Mutating a nanobody against S-adenosylmethionine decarboxylase proenzyme

The starting design was a nanobody that sat with CDR2 against a helix of S-adenosylmethionine decarboxylase proenzyme and CDR3 along a neighboring strand. All structures and binding effects here were computed, and none was measured.

Target: MGEHYLLDLYQCDADKLNDEQLIKKLLHDAAYCAGMTILNTMTHKFYPQGVTGIVMLAESHISIHTWPEDRKAAVDVYTCGDCDSALACQIIRTQLDSKDFTIEHVKRG

Starting nanobody: EVQLVESGGGVVQPGRSLRLSCAASGFTFSDYAMHWVRQAPGKGLEWIGNIFYKNVTFYNPSLKSLVTISRDDSTNTLYLQMNSLRAEDTAIYYCARDPFSVSRRRRSGWFDYWGKGTLVTVSS

Folding the sequences together gives this model.
Amino acid sequence: MGEHYLLDLYQCDADKLNDEQLIKKLLHDAAYCAGMTILNTMTHKFYPQGVTGIVMLAESHISIHTWPEDRKAAVDVYTCGDCDSALACQIIRTQLDSKDFTIEHVKRG
Amino acid sequence: EVQLVESGGGVVQPGRSLRLSCAASGFTFSDYAMHWVRQAPGKGLEWIGNIFYKNVTFYNPSLKSLVTISRDDSTNTLYLQMNSLRAEDTAIYYCARDPFSVSRRRRSGWFDYWGKGTLVTVSS
Repeated sequence: MGEHYLLDLYQCDADKLNDEQLIKKLLHDAAYCAGMTILNTMTHKFYPQGVTGIVMLAESHISIHTWPEDRKAAVDVYTCGDCDSALACQIIRTQLDSKDFTIEHVKRG
Repeated sequence: EVQLVESGGGVVQPGRSLRLSCAASGFTFSDYAMHWVRQAPGKGLEWIGNIFYKNVTFYNPSLKSLVTISRDDSTNTLYLQMNSLRAEDTAIYYCARDPFSVSRRRRSGWFDYWGKGTLVTVSS
């Protein structure tokens, strides 16, 4: 059984959303602090702006897509293990300075 | 009712250390991330850092070497240790609760509850 968190962030810091290295480190730190096992991390910086990041985990994934022009991001945190997905969500939200957000929790399987 | 009460402020000499406390009541303290924020005279709010449950901390990079945040969930108390204080650290220091809850579909706002603040004056 998996736990899937869908986190939509608004009113974020636009410069942070457009910073590929910051996004890469943030996803890594969120996964690590949440007790997740990281297999690989991939990011891509888009023209003229925006970042996509994906962390492959032993039992699932974390993903993010950013729209700096709209100061928003969409985040998926999906885990099947003994991980703290809620903590990962909290870290990502706070470190992107999001002042308005939604979160949905969906059980999978 | 949620209450946050800061204490430990006062006049302190430059170069000294000071530990601030924030007593929390009216909620399950261990479930929430907690933050420290300060406001120097005539300035805007400056985020100092936070602490999640499991003692995971993040800091404002400009203050990282000067501050340490800790919590004691058995006494519902949040702490801010400040070292090597300077005159520019003179400010009102606030503790604040993070609004994040996985049991809600929508959250809005910066922080949902704030203390009244405690004044720290760094002066010779």

With each chain numbered sequentially, binder F52, Y53 and F58 covered the helix around target L87 and I91. Binder R105, R107 and G109 made backbone hydrogen bonds to target I103, F101 and K99, respectively.

Round 1 changed the binder's A to T at position 33, F to L at position 100 and R to N at position 106. A33 had grazed target Q90, F100 had rested on target C89, Q90, F101 and I103, and R106 had touched target T102 and formed a salt bridge with target D100. The variant underperformed in silico and could not be placed reliably. Losing the ring or the charge may have been responsible.

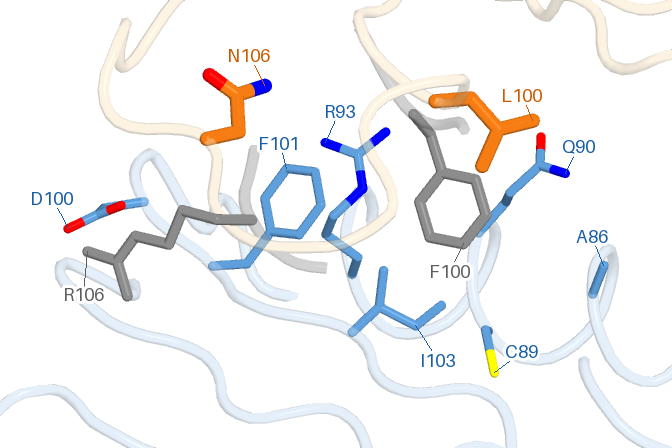
F to L at position 100 and R to N at position 106, with old side chains gray, new ones orange and target residues, including Q90, D100 and F101, blue. Only one of the repeated predictions is pictured each time, with dashes for its possible hydrogen bonds; the description keeps to bonds found in a majority of the models.

Round 2 combined Y to F at position 53, F to P at position 58 and R to F at position 105. Y53 had hydrogen-bonded to target D84 and L87, F58 had covered target I91 and Q95, and R105 had paired with target E104. The set was predicted to be strongly deleterious. Its pose was uncertain, but the missing hydroxyl, ring and charge were all plausible costs.

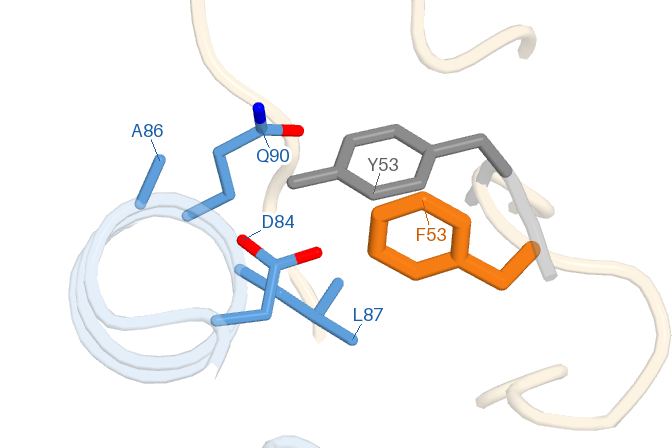
Y to F at position 53, overlaid on the parent pose near target D84 and L87.

Round 3 tried H to S at position 35, P to W at position 99 and R to F at position 104. The originals had only brushed target T94, R93, F101 and I103 between them. By the model, this variant was much less likely to bind. No dependable pose emerged; perhaps the new aromatics distorted CDR3.

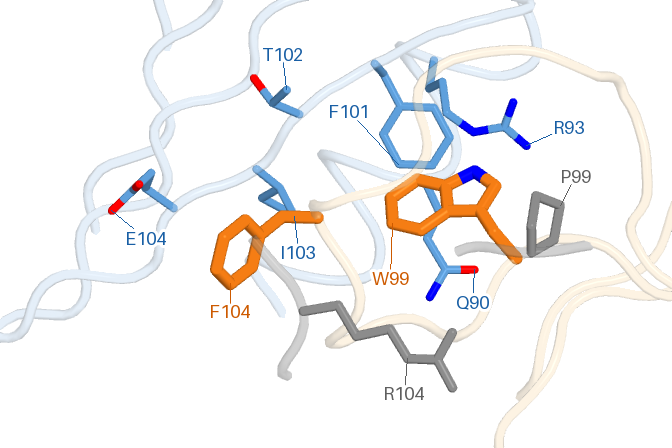
P to W at position 99 and R to F at position 104, overlaid on the parent pose near target R93, F101 and I103.

Round 4 introduced N to Y at position 50, V to D at position 102 and S to N at position 108. V102 had leaned on target Y5, while N50 had skimmed target T94, and S108 target K99 and D100. The result was far inferior by the score, with its placement unresolved. Putting a charge in a nonpolar contact may have contributed.

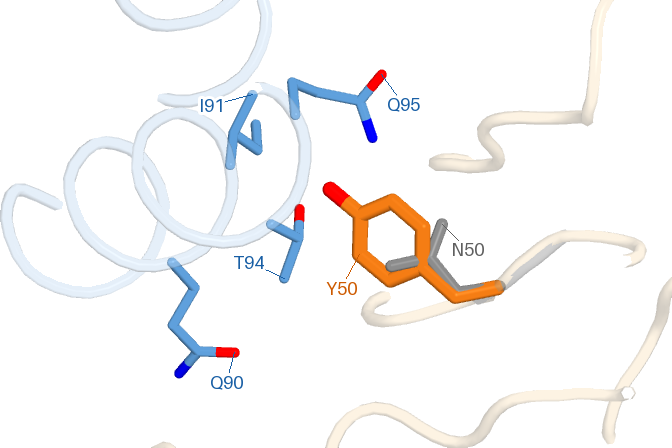
N to Y at position 50, overlaid on the parent pose near target I91 and T94.

Round 5 made F to L at position 52, R to S at position 105 and R to K at position 107. F52 had lain across target L87, Q90, I91 and T94, and the arginines against target E104 and F101. The mutations were predicted to destabilize the complex. Without a trustworthy pose, reduced packing on helix and strand was only a guess.

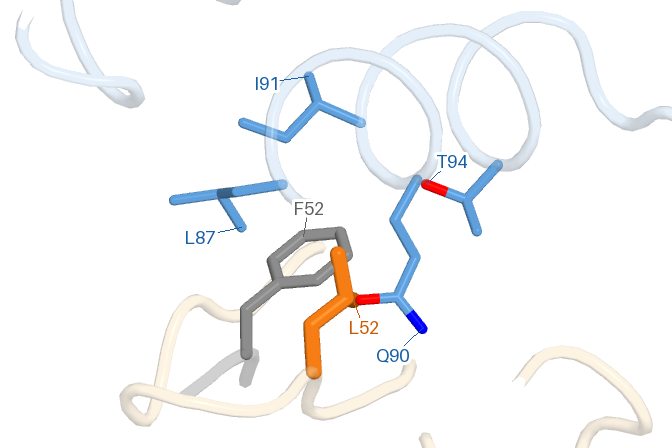
F to L at position 52 beside target L87, Q90, I91 and T94.

Round 6 tested F to Y at position 52, D to S at position 98 and R to E at position 104. F52 had covered the helix, D98 had formed a salt bridge with target R93, and R104 had grazed target I103. The variant underperformed badly in silico and had no clear placement. The lost ion pair was one suspect among several.

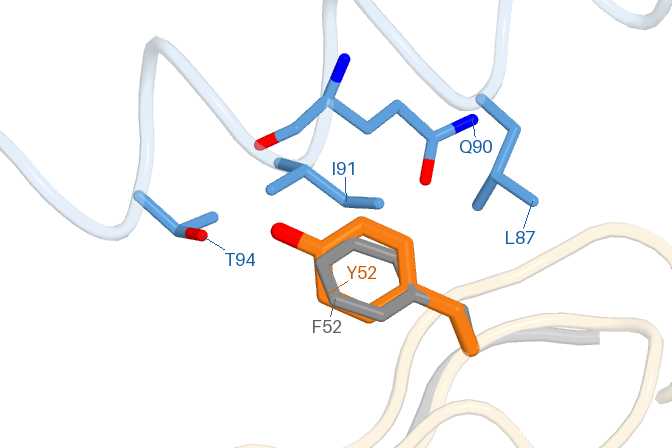
F to Y at position 52, overlaid on the parent pose near target L87 and I91.

Round 7 changed only P to A at position 99, which had lightly touched target R93 and F101. This was predicted to be deleterious. The pose was unreliable, though the result suggested that proline's rigidity helped shape CDR3.

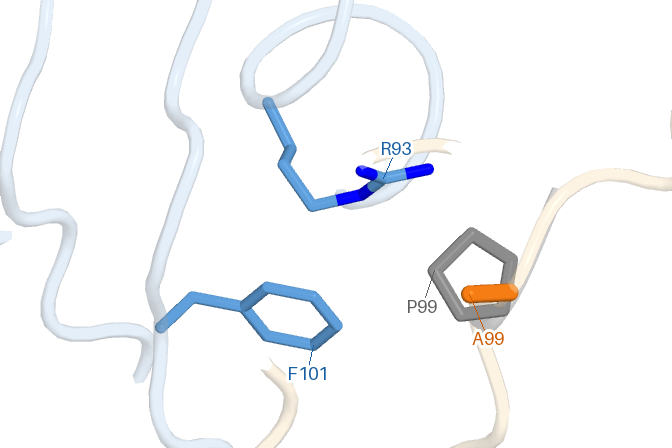
P to A at position 99 beside target R93 and F101.

Round 8 changed only S to H at position 108, which had lightly touched target K99 and D100. The variant was far superior by the score and became the parent sequence. Histidine kept the same faint contacts, while the backbone of binder W110 gained a hydrogen bond to target R93. The benefit may therefore have come from how the loop settled.

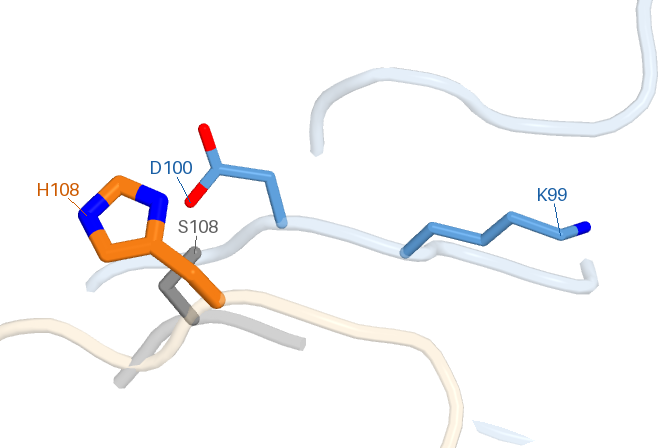
S to H at position 108 beside target K99 and D100.

Round 9 tried G to N at position 109, which in this parent skimmed target R93 and K99. The model made binding much less likely. Asparagine brushed only target K99, and binder W110 lost its new hydrogen bond, possibly because the loop needed glycine's backbone freedom.

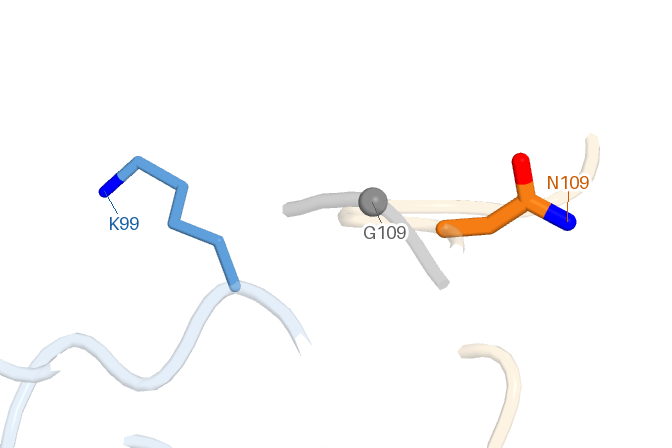
G to N at position 109 beside target K99.

Round 10 made R to S at position 104, a marginal contact with target I103. It underperformed the parent in silico. Serine still grazed that residue, but binder Y53 lost its packing on target L87 and binder W110 its bond to target R93, suggesting an indirect effect.

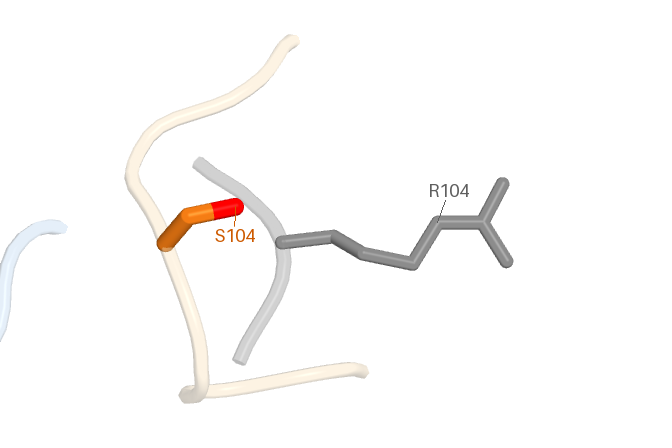
R to S at position 104, with the old binder overlaid on the new pose and no target residue close enough to draw.

Round 11 isolated F to L at position 52, whose ring covered target L87, Q90 and I91. This was predicted to destabilize the complex greatly. No reliable pose resulted, but leucine probably could not match the ring's broad contact with the helix.

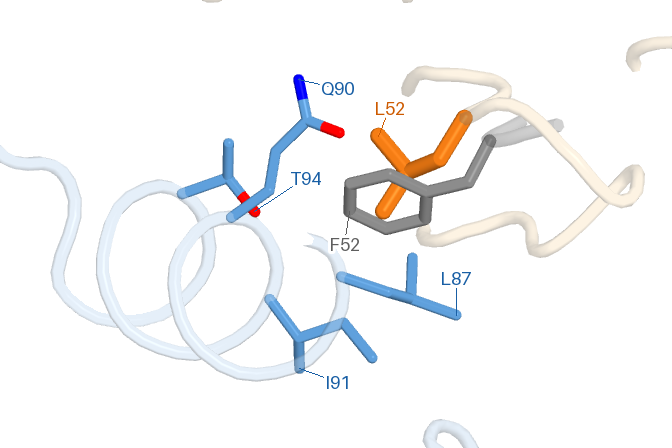
F to L at position 52 near target L87, Q90, I91 and T94.

Round 12 combined D to Q at position 98, V to L at position 102 and R to L at position 105. D98 and R105 had paired with target R93 and E104, and V102 had brushed target A86. The variant was far inferior by the score, and its pose was uncertain. Removing both salt bridges was a likely cause.

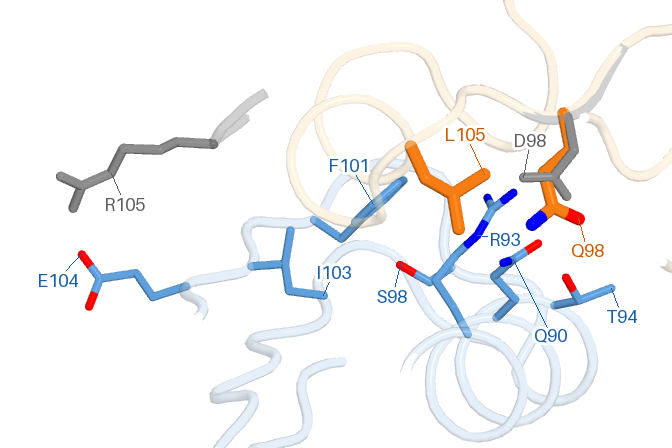
D to Q at position 98 and R to L at position 105, overlaid on the parent pose near target R93 and E104.

Round 13 introduced P to D at position 99, R to F at position 104 and R to K at position 105. P99 had pressed against target R93 and F101, R104 had grazed target I103, and R105 had bonded to target I103 and E104. The predicted effect was strongly deleterious. All three replacements made only glancing contacts, so lysine kept the charge without the salt bridge. Binder H108 gained a backbone bond to target F101, and binder W110 traded its bond to target R93 for one to target S98, suggesting an unfavorable loop shift.

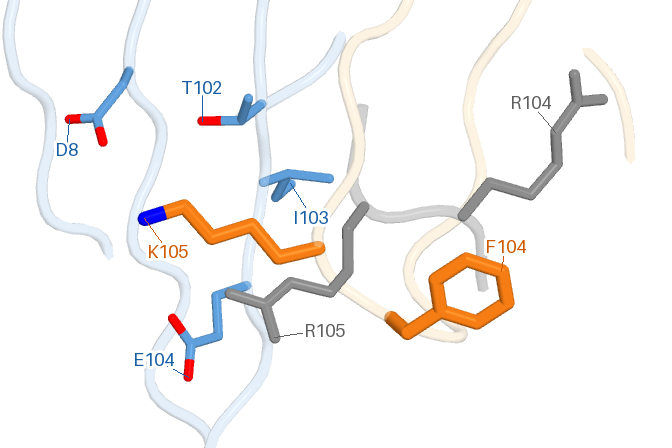
R to K at position 105 and R to F at position 104 near target I103 and E104.

Round 14 tested K to E at position 54, R to F at position 107 and W to Q at position 110. K54 had formed a salt bridge with target D84, R107 had lain against target F101, and W110 had contacted target K99 and R93. The variant outperformed in silico and became the parent sequence. Binder F107 kept the packing and backbone bond with target F101, Q110 still rested on target K99 but lacked the bond to target R93, and E54 had no steady partner. Binder Y53 and P99 also lost packing, so the contacts did not explain the gain. An aromatic neighbor may have suited target F101, but no mutation was tested alone.

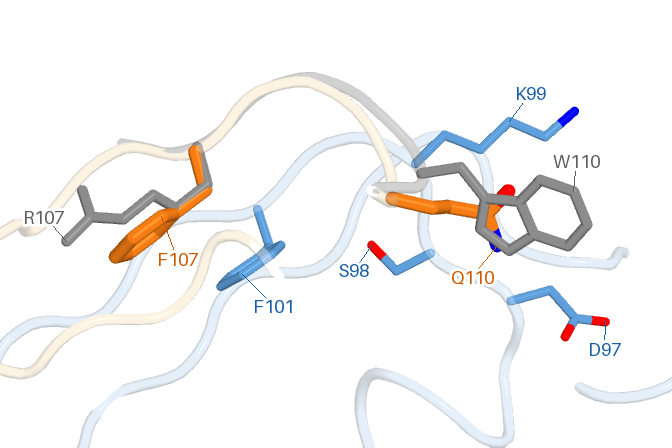
R to F at position 107 and W to Q at position 110 near target K99 and F101.

Round 15 applied R to S at position 104 to this parent, where the arginine had no steady target contact. The result was inferior by the score. Serine grazed target I103, binder R105 gained packing on target E104, and binder F100 lost it on target F101. The arginine may have acted through loop shape or longer-range charge.

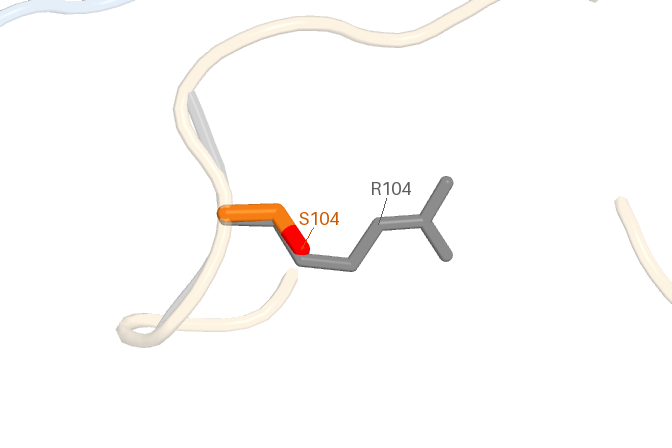
R to S at position 104, with no target residue close enough to draw.

Round 16 combined Y to F at position 53, R to D at position 105 and F to Y at position 107. Y53 had hydrogen-bonded to target D84, R105 had paired with target E104, and F107 had rested on target F101. By the model, binding became much less likely. The pose was unresolved, but the missing hydroxyl at position 53 and an acid facing target E104 were plausible liabilities.

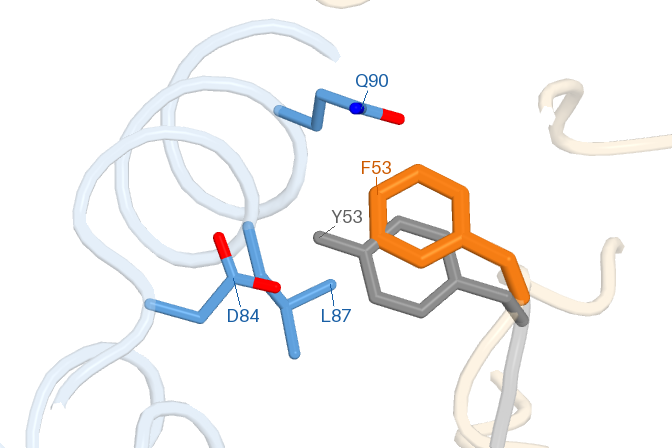
Y to F at position 53 beside target D84, L87 and Q90.

The best design came from round 14 and carried E54, F107, H108 and Q110. It was far superior to the start by the score, with a confidently predicted interface in which binder H108 hydrogen-bonded to target D100.

Final nanobody: EVQLVESGGGVVQPGRSLRLSCAASGFTFSDYAMHWVRQAPGKGLEWIGNIFYENVTFYNPSLKSLVTISRDDSTNTLYLQMNSLRAEDTAIYYCARDPFSVSRRRFHGQFDYWGKGTLVTVSS

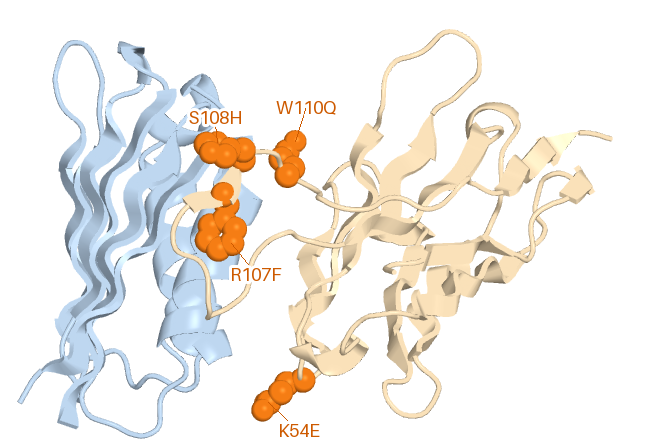
The final complex, with the target pale blue, the binder pale orange and side chains that differ from the start as orange spheres.

On the target helix, the predictions favored aromatic cover from binder F52 and F58, with binder Y53 reaching target D84 and an acid at binder position 98 facing target R93. Along the strand, they favored backbone pairing through binder positions 105, 107 and 109, with arginine at 105, histidine at 108 and phenylalanine at 100 and perhaps 107. Single mutations supported only binder F52, P99, R104, H108 and G109, so the other preferences were less certain. The predictions argued against shrinking the ring at 52, removing the charges at 98 and 105, or treating P99, R104 and G109 as expendable because their side chains touched so little.